A tyrosine on one strand of our target, a DUF1292 domain-containing protein, offers its backbone for hydrogen bonding, and a nanobody's CDR3 loop lies against it. Every structure and every effect on binding here is a computational prediction, with nothing measured.

The target: MTVSIMDAAMTYTKEDGYVGKVQFSVEGHAHEYEITLHSKRGTDWGYGLFFLNESGKEEQLEQVEDELEENDELFDQLVQAAKDKLAP

The starting nanobody: EVQLVESGGGLVKPGGSLRLSCAASGFTFDDYWMAWFRQAPGKEREFVSAIYGDDVPYYADSVKGRFTISRDNAKNSLYLQMNSLRAEDTAVYYCARTDRTGGFTSARNYDYWGQGTLVTVSS

The predicted pose of the binder on its target:
Amino acid sequence: MTVSIMDAAMTYTKEDGYVGKVQFSVEGHAHEYEITLHSKRGTDWGYGLFFLNESGKEEQLEQVEDELEENDELFDQLVQAAKDKLAP
Amino acid sequence: EVQLVESGGGLVKPGGSLRLSCAASGFTFDDYWMAWFRQAPGKEREFVSAIYGDDVPYYADSVKGRFTISRDNAKNSLYLQMNSLRAEDTAVYYCARTDRTGGFTSARNYDYWGQGTLVTVSS
């Protein structure tokens, strides 16, 4: 699965921990995605996957979720992209 | 014994409002993700909204701008304020929790569910 990162952001607060977003496209998919990323300590991450603008094919969204669960390198790439935007 | 009990469902006309509540017990409420899912007749359970921490809410595109999720950790309660209701919002609404570090929009990642409360939007 070929992913192109379009934008990323992350913030940290004591109350919410790390809260990030990454907007990305998937080669061959009809619509773009946004992943939201959450971690209290920066080590264990929860995520939400959404269509970025317009709802696309739910089947394609499910394919991306499956890949994120199976491909640790892809997930870490998305997390790192957001972490790179965290203010010092 | 984890329990989630939804309330506040009912019959409402299009354009109306309802406020759902979920009373939680049996666990440390603020350690968990809380979410609302819904299931319309003949359809699979779908993600509506989730809240992380005190003030980090997420919404399905179909409800953005109309629904507001909130939680009150002192009362162990989760809420869903539903405004500008439409016929397609008709469903059984479920409160759910998860302690997992995976996807929070997937129903399979939620370990406890309430019994549901019915919302009917009809003329």
């Amino acid at each position: 699965m070929t992913v192109s990162i379009m934008d990323a952001a992350m913030t940290y607060t004591k109350e919410d921990g790390y809260v990030g977003k990454v907007q990305f496209s998937v080669e061959g998919h009809a619509h773009e995605y946004e992943i939201t990323l959450h971690s209290k300590r920066g080590t264990d991450w929860g995520y939400g996957l959404f269509f970025l603008n317009e709802s696309g094919k739910e089947e394609q969204l499910e394919q991306v979720e499956d890949e994120l669960e199976e491909n640790d390198e892809l997930f870490d790439q998305l997390v790192q992209a957001a972490k790179d935007k965290l203010a010092p | 014994e984890v329990q989630l009990v939804e309330s506040g469902g009912g019959l409402v006309k299009p354009g109306g409002s309802l406020r759902l509540s979920c009373a939680a017990s049996g666990f440390t409420f603020d350690d968990y993700w809380m979410a609302w899912f819904r299931q319309a007749p003949g359809k699979e359970r779908e993600f509506v909204s989730a809240i992380y921490g005190d003030d980090v809410p997420y919404y399905a595109d179909s409800v953005k701008g109309r629904f507001t999720i909130s939680r009150d950790n002192a009362k162990n309660s989760l809420y869903l304020q539903m405004n500008s209701l439409r016929a397609e919002d008709t469903a059984v609404y479920y409160c759910a929790r998860t302690d997992r570090t995976g996807g929070f929009t997937s129903a399979r990642n939620y370990d406890y569910w309430g019994q549901g409360t019915l919302v009917t939007v009809s003329s």

Numbering runs sequentially along each chain, without an antibody scheme, and substitutions are always in the binder. That tyrosine is target Tyr47, and binder Gly102 and Phe104 pair with its backbone. CDR2 sits around target His38, while the later part of CDR3 meets an acidic helix. This design is our first running best.

Round 1. Gly103 in CDR3 only grazes target Tyr47. Does p.Gly103Phe weaken predicted binding?

Result: No, it is about unchanged, and glycine stays. The ring reaches target Tyr47, Gly48, Leu49, Glu65, Leu68 and Glu69, so added contact need not bring a gain.

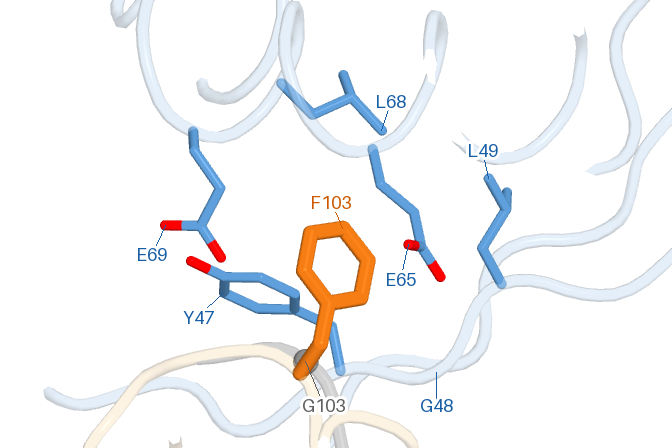
The p.Gly103Phe site, with the old residue gray, the new orange, and target residues including Tyr47, Leu49 and Glu65 blue. The close-ups each come from a single predicted structure, whose polar contacts are dashed; the text goes by what most predictions agree on, which may be fewer bonds.

Round 2. Gly102 hydrogen-bonds to target Tyr47, backbone to backbone. What does p.Gly102Phe do to predicted affinity?

Result: It reduces it, and the binder cannot be placed reliably. Such close backbone pairing may leave little room for a side chain.

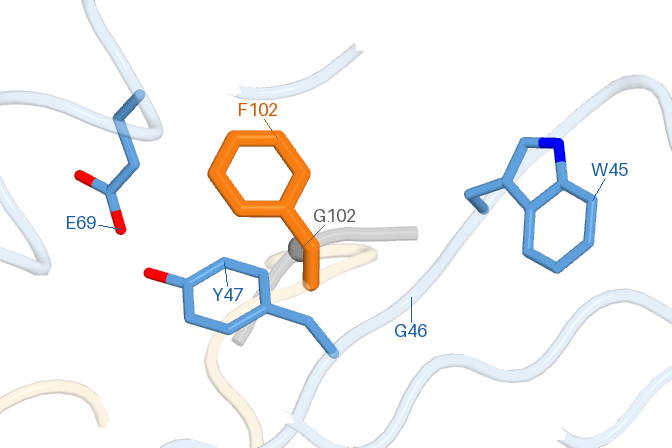
Here p.Gly102Phe appears with target Trp45, Gly46, Tyr47 and Glu69.

Round 3. In CDR2, Tyr58 rests against target Thr36, His38 and Phe50 and hydrogen-bonds to His38. Binder Asp55 and Ser106 skim target Asp16 and Glu65, respectively. How does p.Asp55Thr/p.Tyr58Lys/p.Ser106Asn affect modelled binding strength?

Result: It decreases, with no dependable bound arrangement. Losing the well-seated tyrosine is a plausible cause, though the substitutions are not separated.

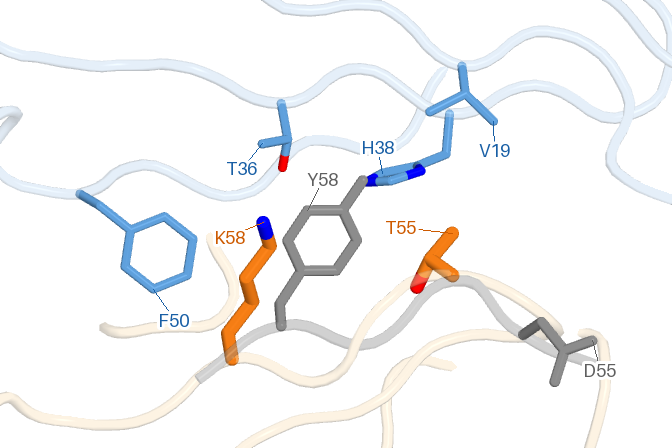
The p.Tyr58Lys/p.Asp55Thr sites with target Val19, Thr36, His38 and Phe50.

Round 4. Tyr52 in CDR2 touches target Asp16 and His38 and hydrogen-bonds to the Asp16 backbone. In CDR3, Gly102 pairs with target Tyr47, and Arg108 forms a salt bridge with target Asp66. Does p.Tyr52Thr/p.Gly102Met/p.Arg108Lys make a weaker predicted binder?

Result: Yes, weaker, and its placement is uncertain. Crowding at 102 would echo round 2, but any of the three could contribute.

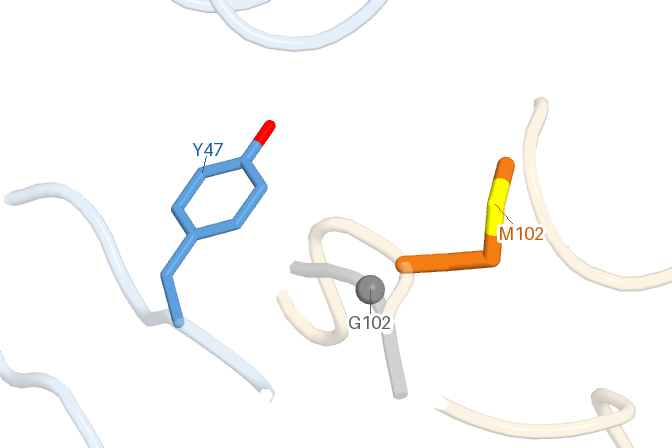
The p.Gly102Met site beside target Tyr47.

Round 5. Binder Tyr52 and Tyr58 both lean on target His38. What does p.Tyr52Glu/p.Tyr58Asn do to computed affinity?

Result: It lowers it, leaving no trustworthy geometry. Smaller polar side chains probably cannot replace the aromatic surfaces, and glutamate may also repel target Asp16.

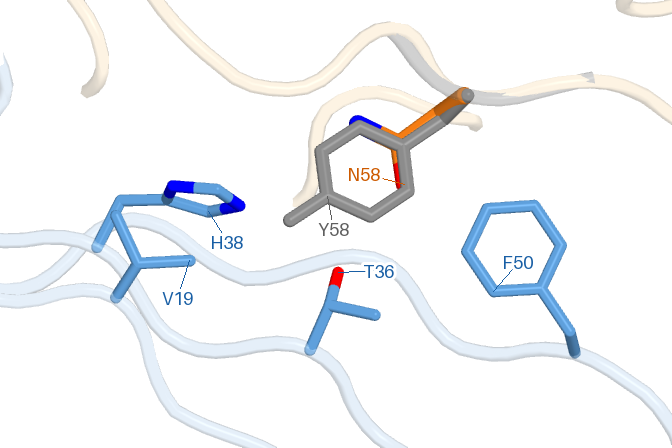
The p.Tyr58Asn site, laid onto the earlier design's pose, with target Thr36, His38 and Phe50.

Round 6. Ser106 in CDR3 hardly reaches target Glu65. What is the impact of p.Ser106His on predicted binding strength?

Result: It is essentially unaffected, so serine stays. Histidine touches and hydrogen-bonds to Glu65, while binder Tyr52 gains contact with target Val19 and binder Phe104 with target His38. The new bond may merely repay the cost of displacing water.

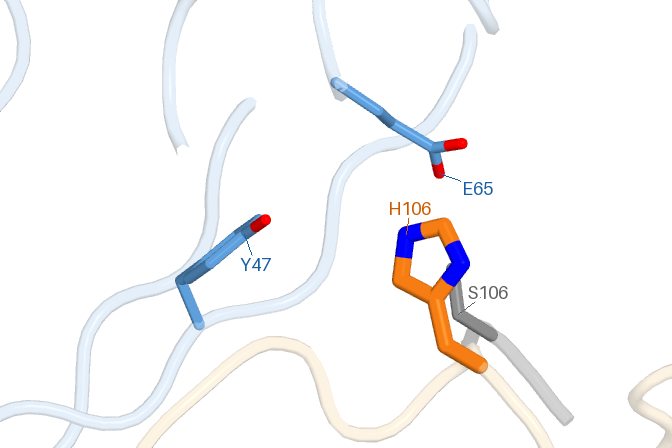
A view of p.Ser106His with target Tyr47 and Glu65.

Round 7. Tyr52 spans target Asp16 and His38. Is p.Tyr52His expected to weaken binding?

Result: Yes, and no clear docking emerges. The smaller ring may be unable to reach the Asp16 backbone while covering His38.

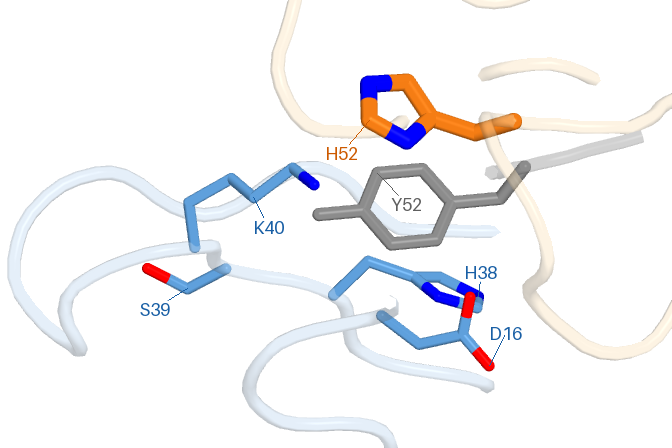
The p.Tyr52His variant, laid onto the earlier design's pose, with target Asp16, His38, Ser39 and Lys40.

Round 8. Gly103 still just brushes target Tyr47. What does p.Gly103Leu do to predicted affinity?

Result: It raises it, giving a new running best. Leucine nestles against target Tyr47 and Glu65, and binder framework Asp61 gains a hydrogen bond to target Ser55. Leucine may fit between strand and helix more comfortably than the rigid phenylalanine ring.

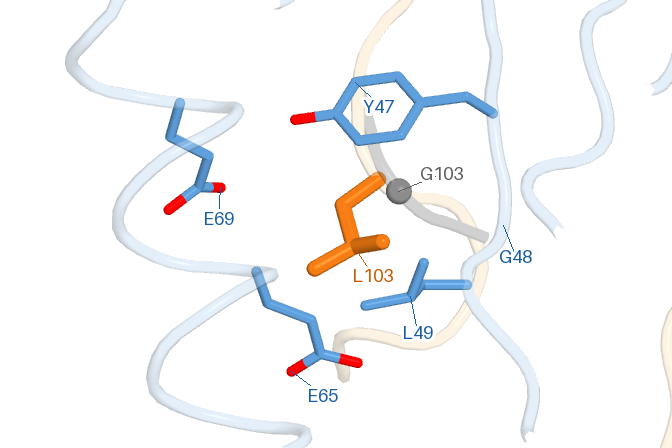
The p.Gly103Leu site among target Tyr47, Leu49, Glu65 and Glu69.

Round 9. In the running best, CDR2 Val56 touches target His38, CDR3 Thr101 touches target Asp44 and Trp45, and Leu103 meets target Tyr47 and Glu65. How does p.Val56Ile/p.Thr101Gly/p.Leu103Ser affect computed binding strength?

Result: It increases, and all three are carried forward. Ile56 meets target Val19, the Gly101 backbone hydrogen-bonds to Asp44, and Ser103 keeps only Tyr47. Gains at 56 or 101 may outweigh losing leucine, but we cannot assign the credit.

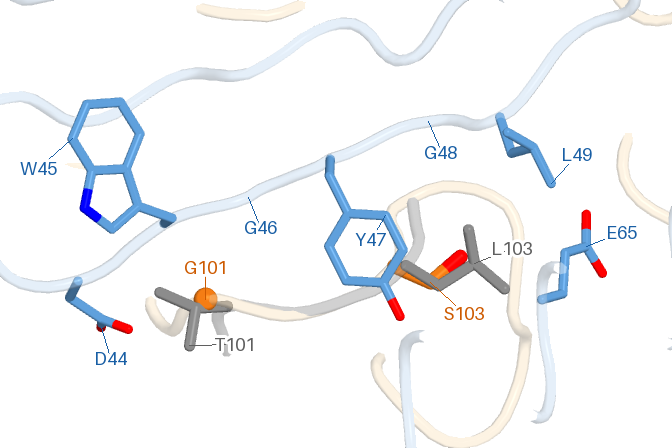
The p.Leu103Ser/p.Thr101Gly sites with target Asp44, Trp45, Tyr47 and Glu65.

Round 10. Tyr52 now rests only on target His38, and Ser103 on target Tyr47. Does p.Tyr52Trp/p.Ser103Leu weaken modelled binding?

Result: No, it strengthens it, and both join the running best. Trp52 hydrogen-bonds to the target Asp16 backbone and covers His38 and Ser39, while Leu103 regains target Glu65. A broad ring with a hydrogen-bond donor seems suited here, though leucine may supply some or all of the gain.

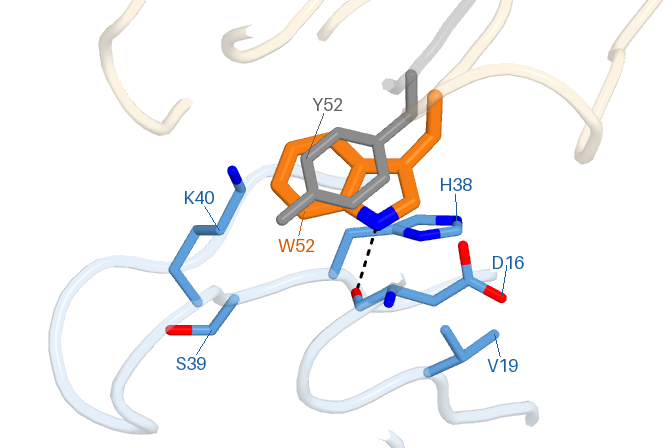
A view of p.Tyr52Trp with target Asp16, His38, Ser39 and Lys40.

Round 11. Tyr32 in CDR1 lies against target Lys40. Forgive a basic question, but what does p.Tyr32Gly do to predicted affinity?

Result: It raises it, and the substitution is kept. Gly32 has no lasting contact with the target, so its contacts do not explain the gain.

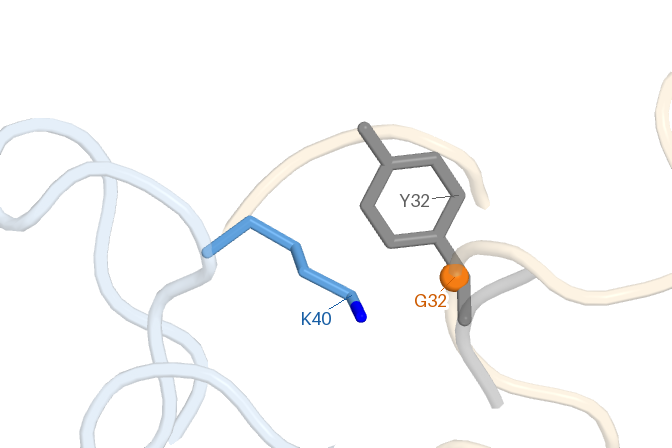
The p.Tyr32Gly site beside target Lys40.

Round 12. Phe104 pairs with the backbone of target Tyr47 and lies across Tyr47, Gly48 and Phe50. What is the impact of p.Phe104Val on expected binding strength?

Result: It decreases sharply. Valine keeps the backbone bond and touches target Gly46 and Tyr47, but misses Gly48 and Phe50, and binder Trp33 loses target Gly46. A strand glycine leaves an open surface that a ring probably covers much better.

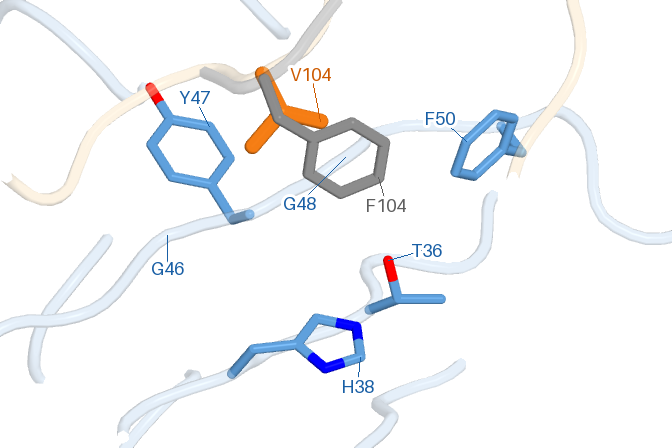
The p.Phe104Val site with target Gly46, Tyr47, Gly48 and Phe50.

Round 13. Gly101 hydrogen-bonds through its backbone to target Asp44. Does p.Gly101Tyr make a weaker predicted binder?

Result: No, about the same, and glycine stays. Tyrosine lies along target Asp44, Trp45 and Gly46, and binder Thr105 gains target Phe50. Binder Trp33 and Trp52 lose target Gly46 and Ser39, respectively, so gains and losses may cancel.

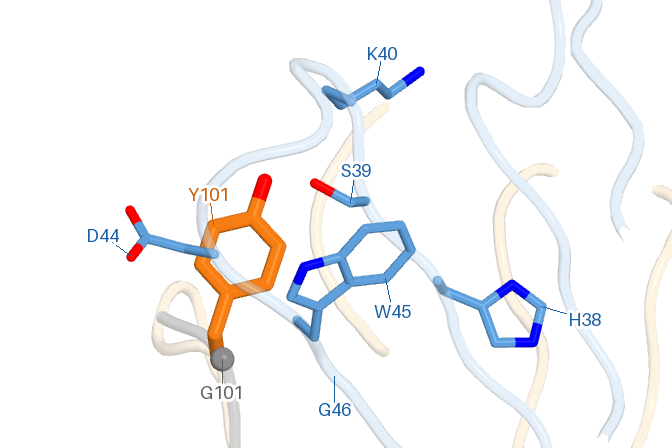
A view of p.Gly101Tyr with target Asp44, Trp45 and Gly46.

Round 14. Gly102 now pairs with the backbones of target Trp45 and Tyr47. What does p.Gly102Trp do to modelled affinity?

Result: It reduces it greatly. The Tyr47 bond survives, but the Trp45 bond goes, as do the links from binder Gly101 to target Asp44 and binder Trp33 to target Gly46. Although binder Thr105 gains target Phe50, bulk at 102 seems to pry part of the loop off the strand.

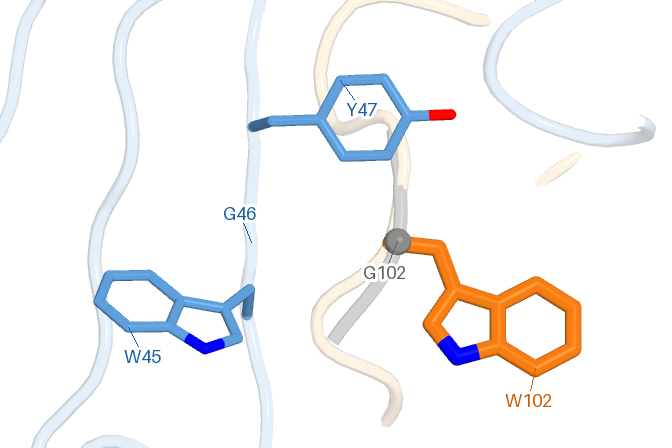
The p.Gly102Trp site with target Trp45, Gly46 and Tyr47.

Round 15. Trp52 bonds to the target Asp16 backbone and covers His38, Ser39 and Lys40. Binder Asp55 sits near the like-charged Asp16, and Leu103 meets target Tyr47 and Glu65. How does p.Trp52Arg/p.Asp55His/p.Leu103Ser affect predicted binding strength?

Result: It decreases. His55 and Ser103 hydrogen-bond to target Asp16 and Glu65, respectively, binder Asp31 gains a salt bridge to target Lys40, and binder Thr105 reaches target Phe50. However, Arg52 keeps only Asp16 and His38, and binder Trp33 and Ile56 lose target Gly46 and Val19. The polar gains apparently fail to replace the lost packing.

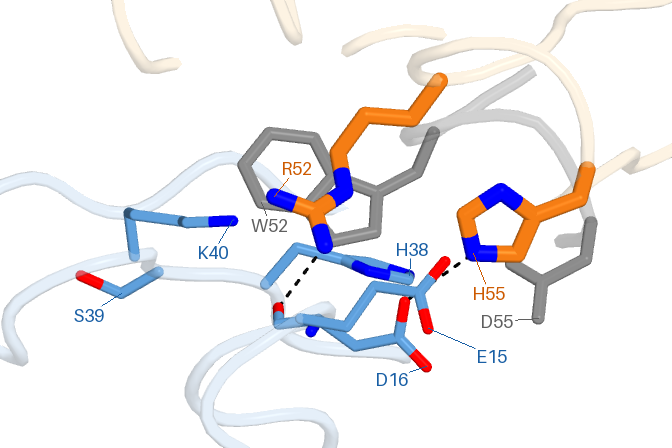
The p.Trp52Arg/p.Asp55His sites with target Asp16, His38, Ser39 and Lys40.

Round 16. Phe104 covers target Tyr47, Gly48 and Phe50. Does p.Phe104Met weaken computed binding?

Result: Yes, by a lot. The binder docks differently, with methionine touching only Phe50 and no longer bonding to Tyr47. Hydrophobicity without a flat ring seems insufficient.

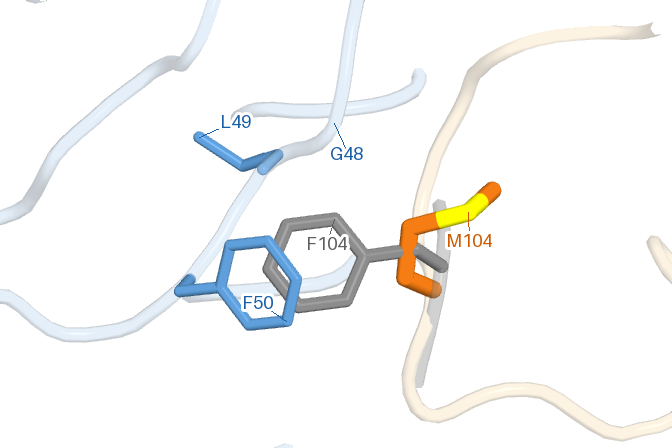
The p.Phe104Met site, with the old binder laid onto the new pose, beside target Gly48, Leu49 and Phe50.

Round 17. Consider the same ring over target Gly48 and Phe50. What does p.Phe104Glu do to predicted affinity?

Result: It reduces it severely, and the binder finds no convincing position. Burying a charge on this largely nonpolar patch is probably costly.

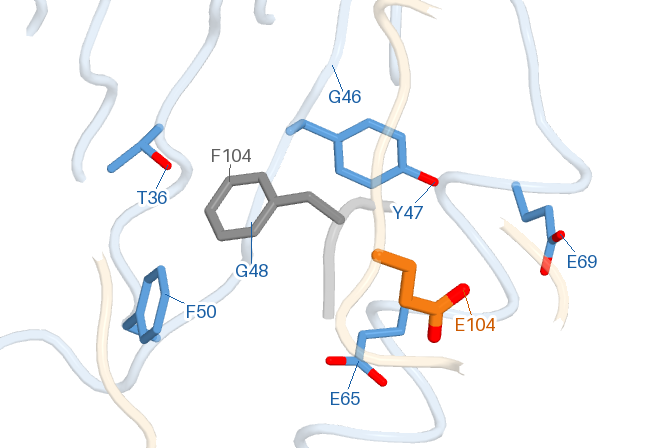
The p.Phe104Glu variant, laid onto the earlier design's pose, with target Tyr47, Gly48, Phe50 and Glu65.

Round 18. Asp55 lies close to the negative charge of target Asp16, and Leu103 against target Tyr47 and Glu65. What is the impact of p.Asp55Ser/p.Leu103Ser on modelled binding strength?

Result: It decreases. Ser55 hydrogen-bonds to Asp16, but Ser103 loses Glu65 and binder Trp33 loses target Gly46. Giving up leucine may cost more than easing the repulsion returns, though neither substitution is tested alone.

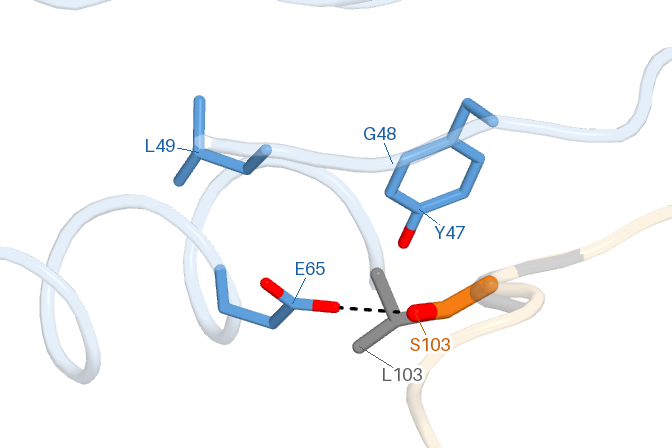
The p.Leu103Ser site with target Tyr47, Gly48, Leu49 and Glu65.

Round 19. Trp33 in CDR1 touches target His38 and Gly46, Asp55 neighbours target Asp16, and Phe104 covers target Tyr47, Gly48 and Phe50. Does p.Trp33Met/p.Asp55Glu/p.Phe104Asn make a weaker predicted binder?

Result: Yes, far weaker, with no reliable structure to inspect. Losing Phe104 could suffice, judging by its other replacements, so we learn little about 33 or 55.

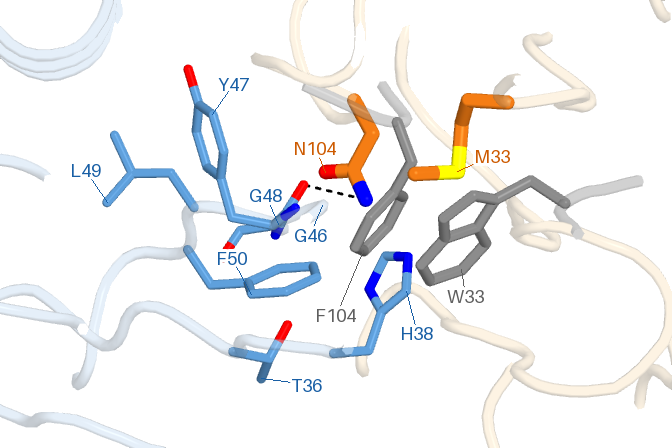
The p.Phe104Asn/p.Trp33Met sites with target His38, Gly46, Tyr47 and Phe50.

The overall best is the design from round 11. It carries p.Tyr32Gly/p.Tyr52Trp/p.Val56Ile/p.Thr101Gly/p.Gly103Leu and is predicted to bind far better than the start, through a confidently modelled interface.

Its sequence: EVQLVESGGGLVKPGGSLRLSCAASGFTFDDGWMAWFRQAPGKEREFVSAIWGDDIPYYADSVKGRFTISRDNAKNSLYLQMNSLRAEDTAVYYCARTDRGGLFTSARNYDYWGQGTLVTVSS

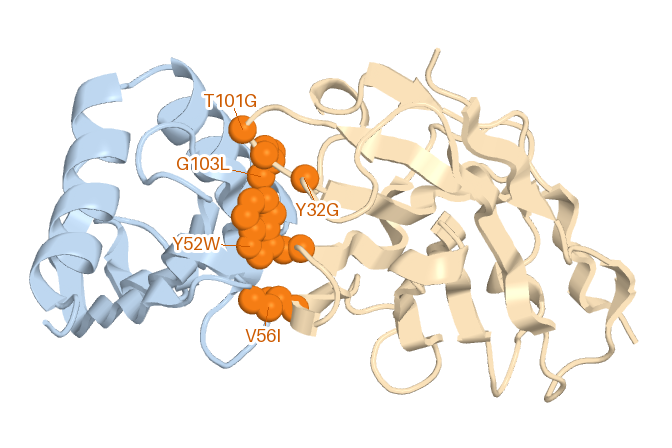
The whole final complex, with the target pale blue, the binder pale orange and the side chains that differ from the start as orange spheres.

So what does this target want? Above all, the predictions favor a CDR3 that pairs with the backbone of target Trp45 and Tyr47, using glycine at binder 102 and phenylalanine at 104 to cover target Gly48 and Phe50. They prefer leucine at binder 103, against target Tyr47 and Glu65, while binder 101 accepts glycine or tyrosine.

Around target His38, they favor large aromatics that can donate hydrogen bonds, namely binder Trp52 and Tyr58, with Ile56 alongside, although support for these particular choices comes from combined substitutions. Glycine beats tyrosine at binder 32 for unclear reasons. Binder Trp33 adds packing, Asp61 bonds to target Ser55, and Arg108 now forms a salt bridge with target Glu69, but none is tested alone.

The predictions argue against bulk at binder 102, against replacing the ring at 104, and against trading packing at 52, 58 or 103 for polar contacts.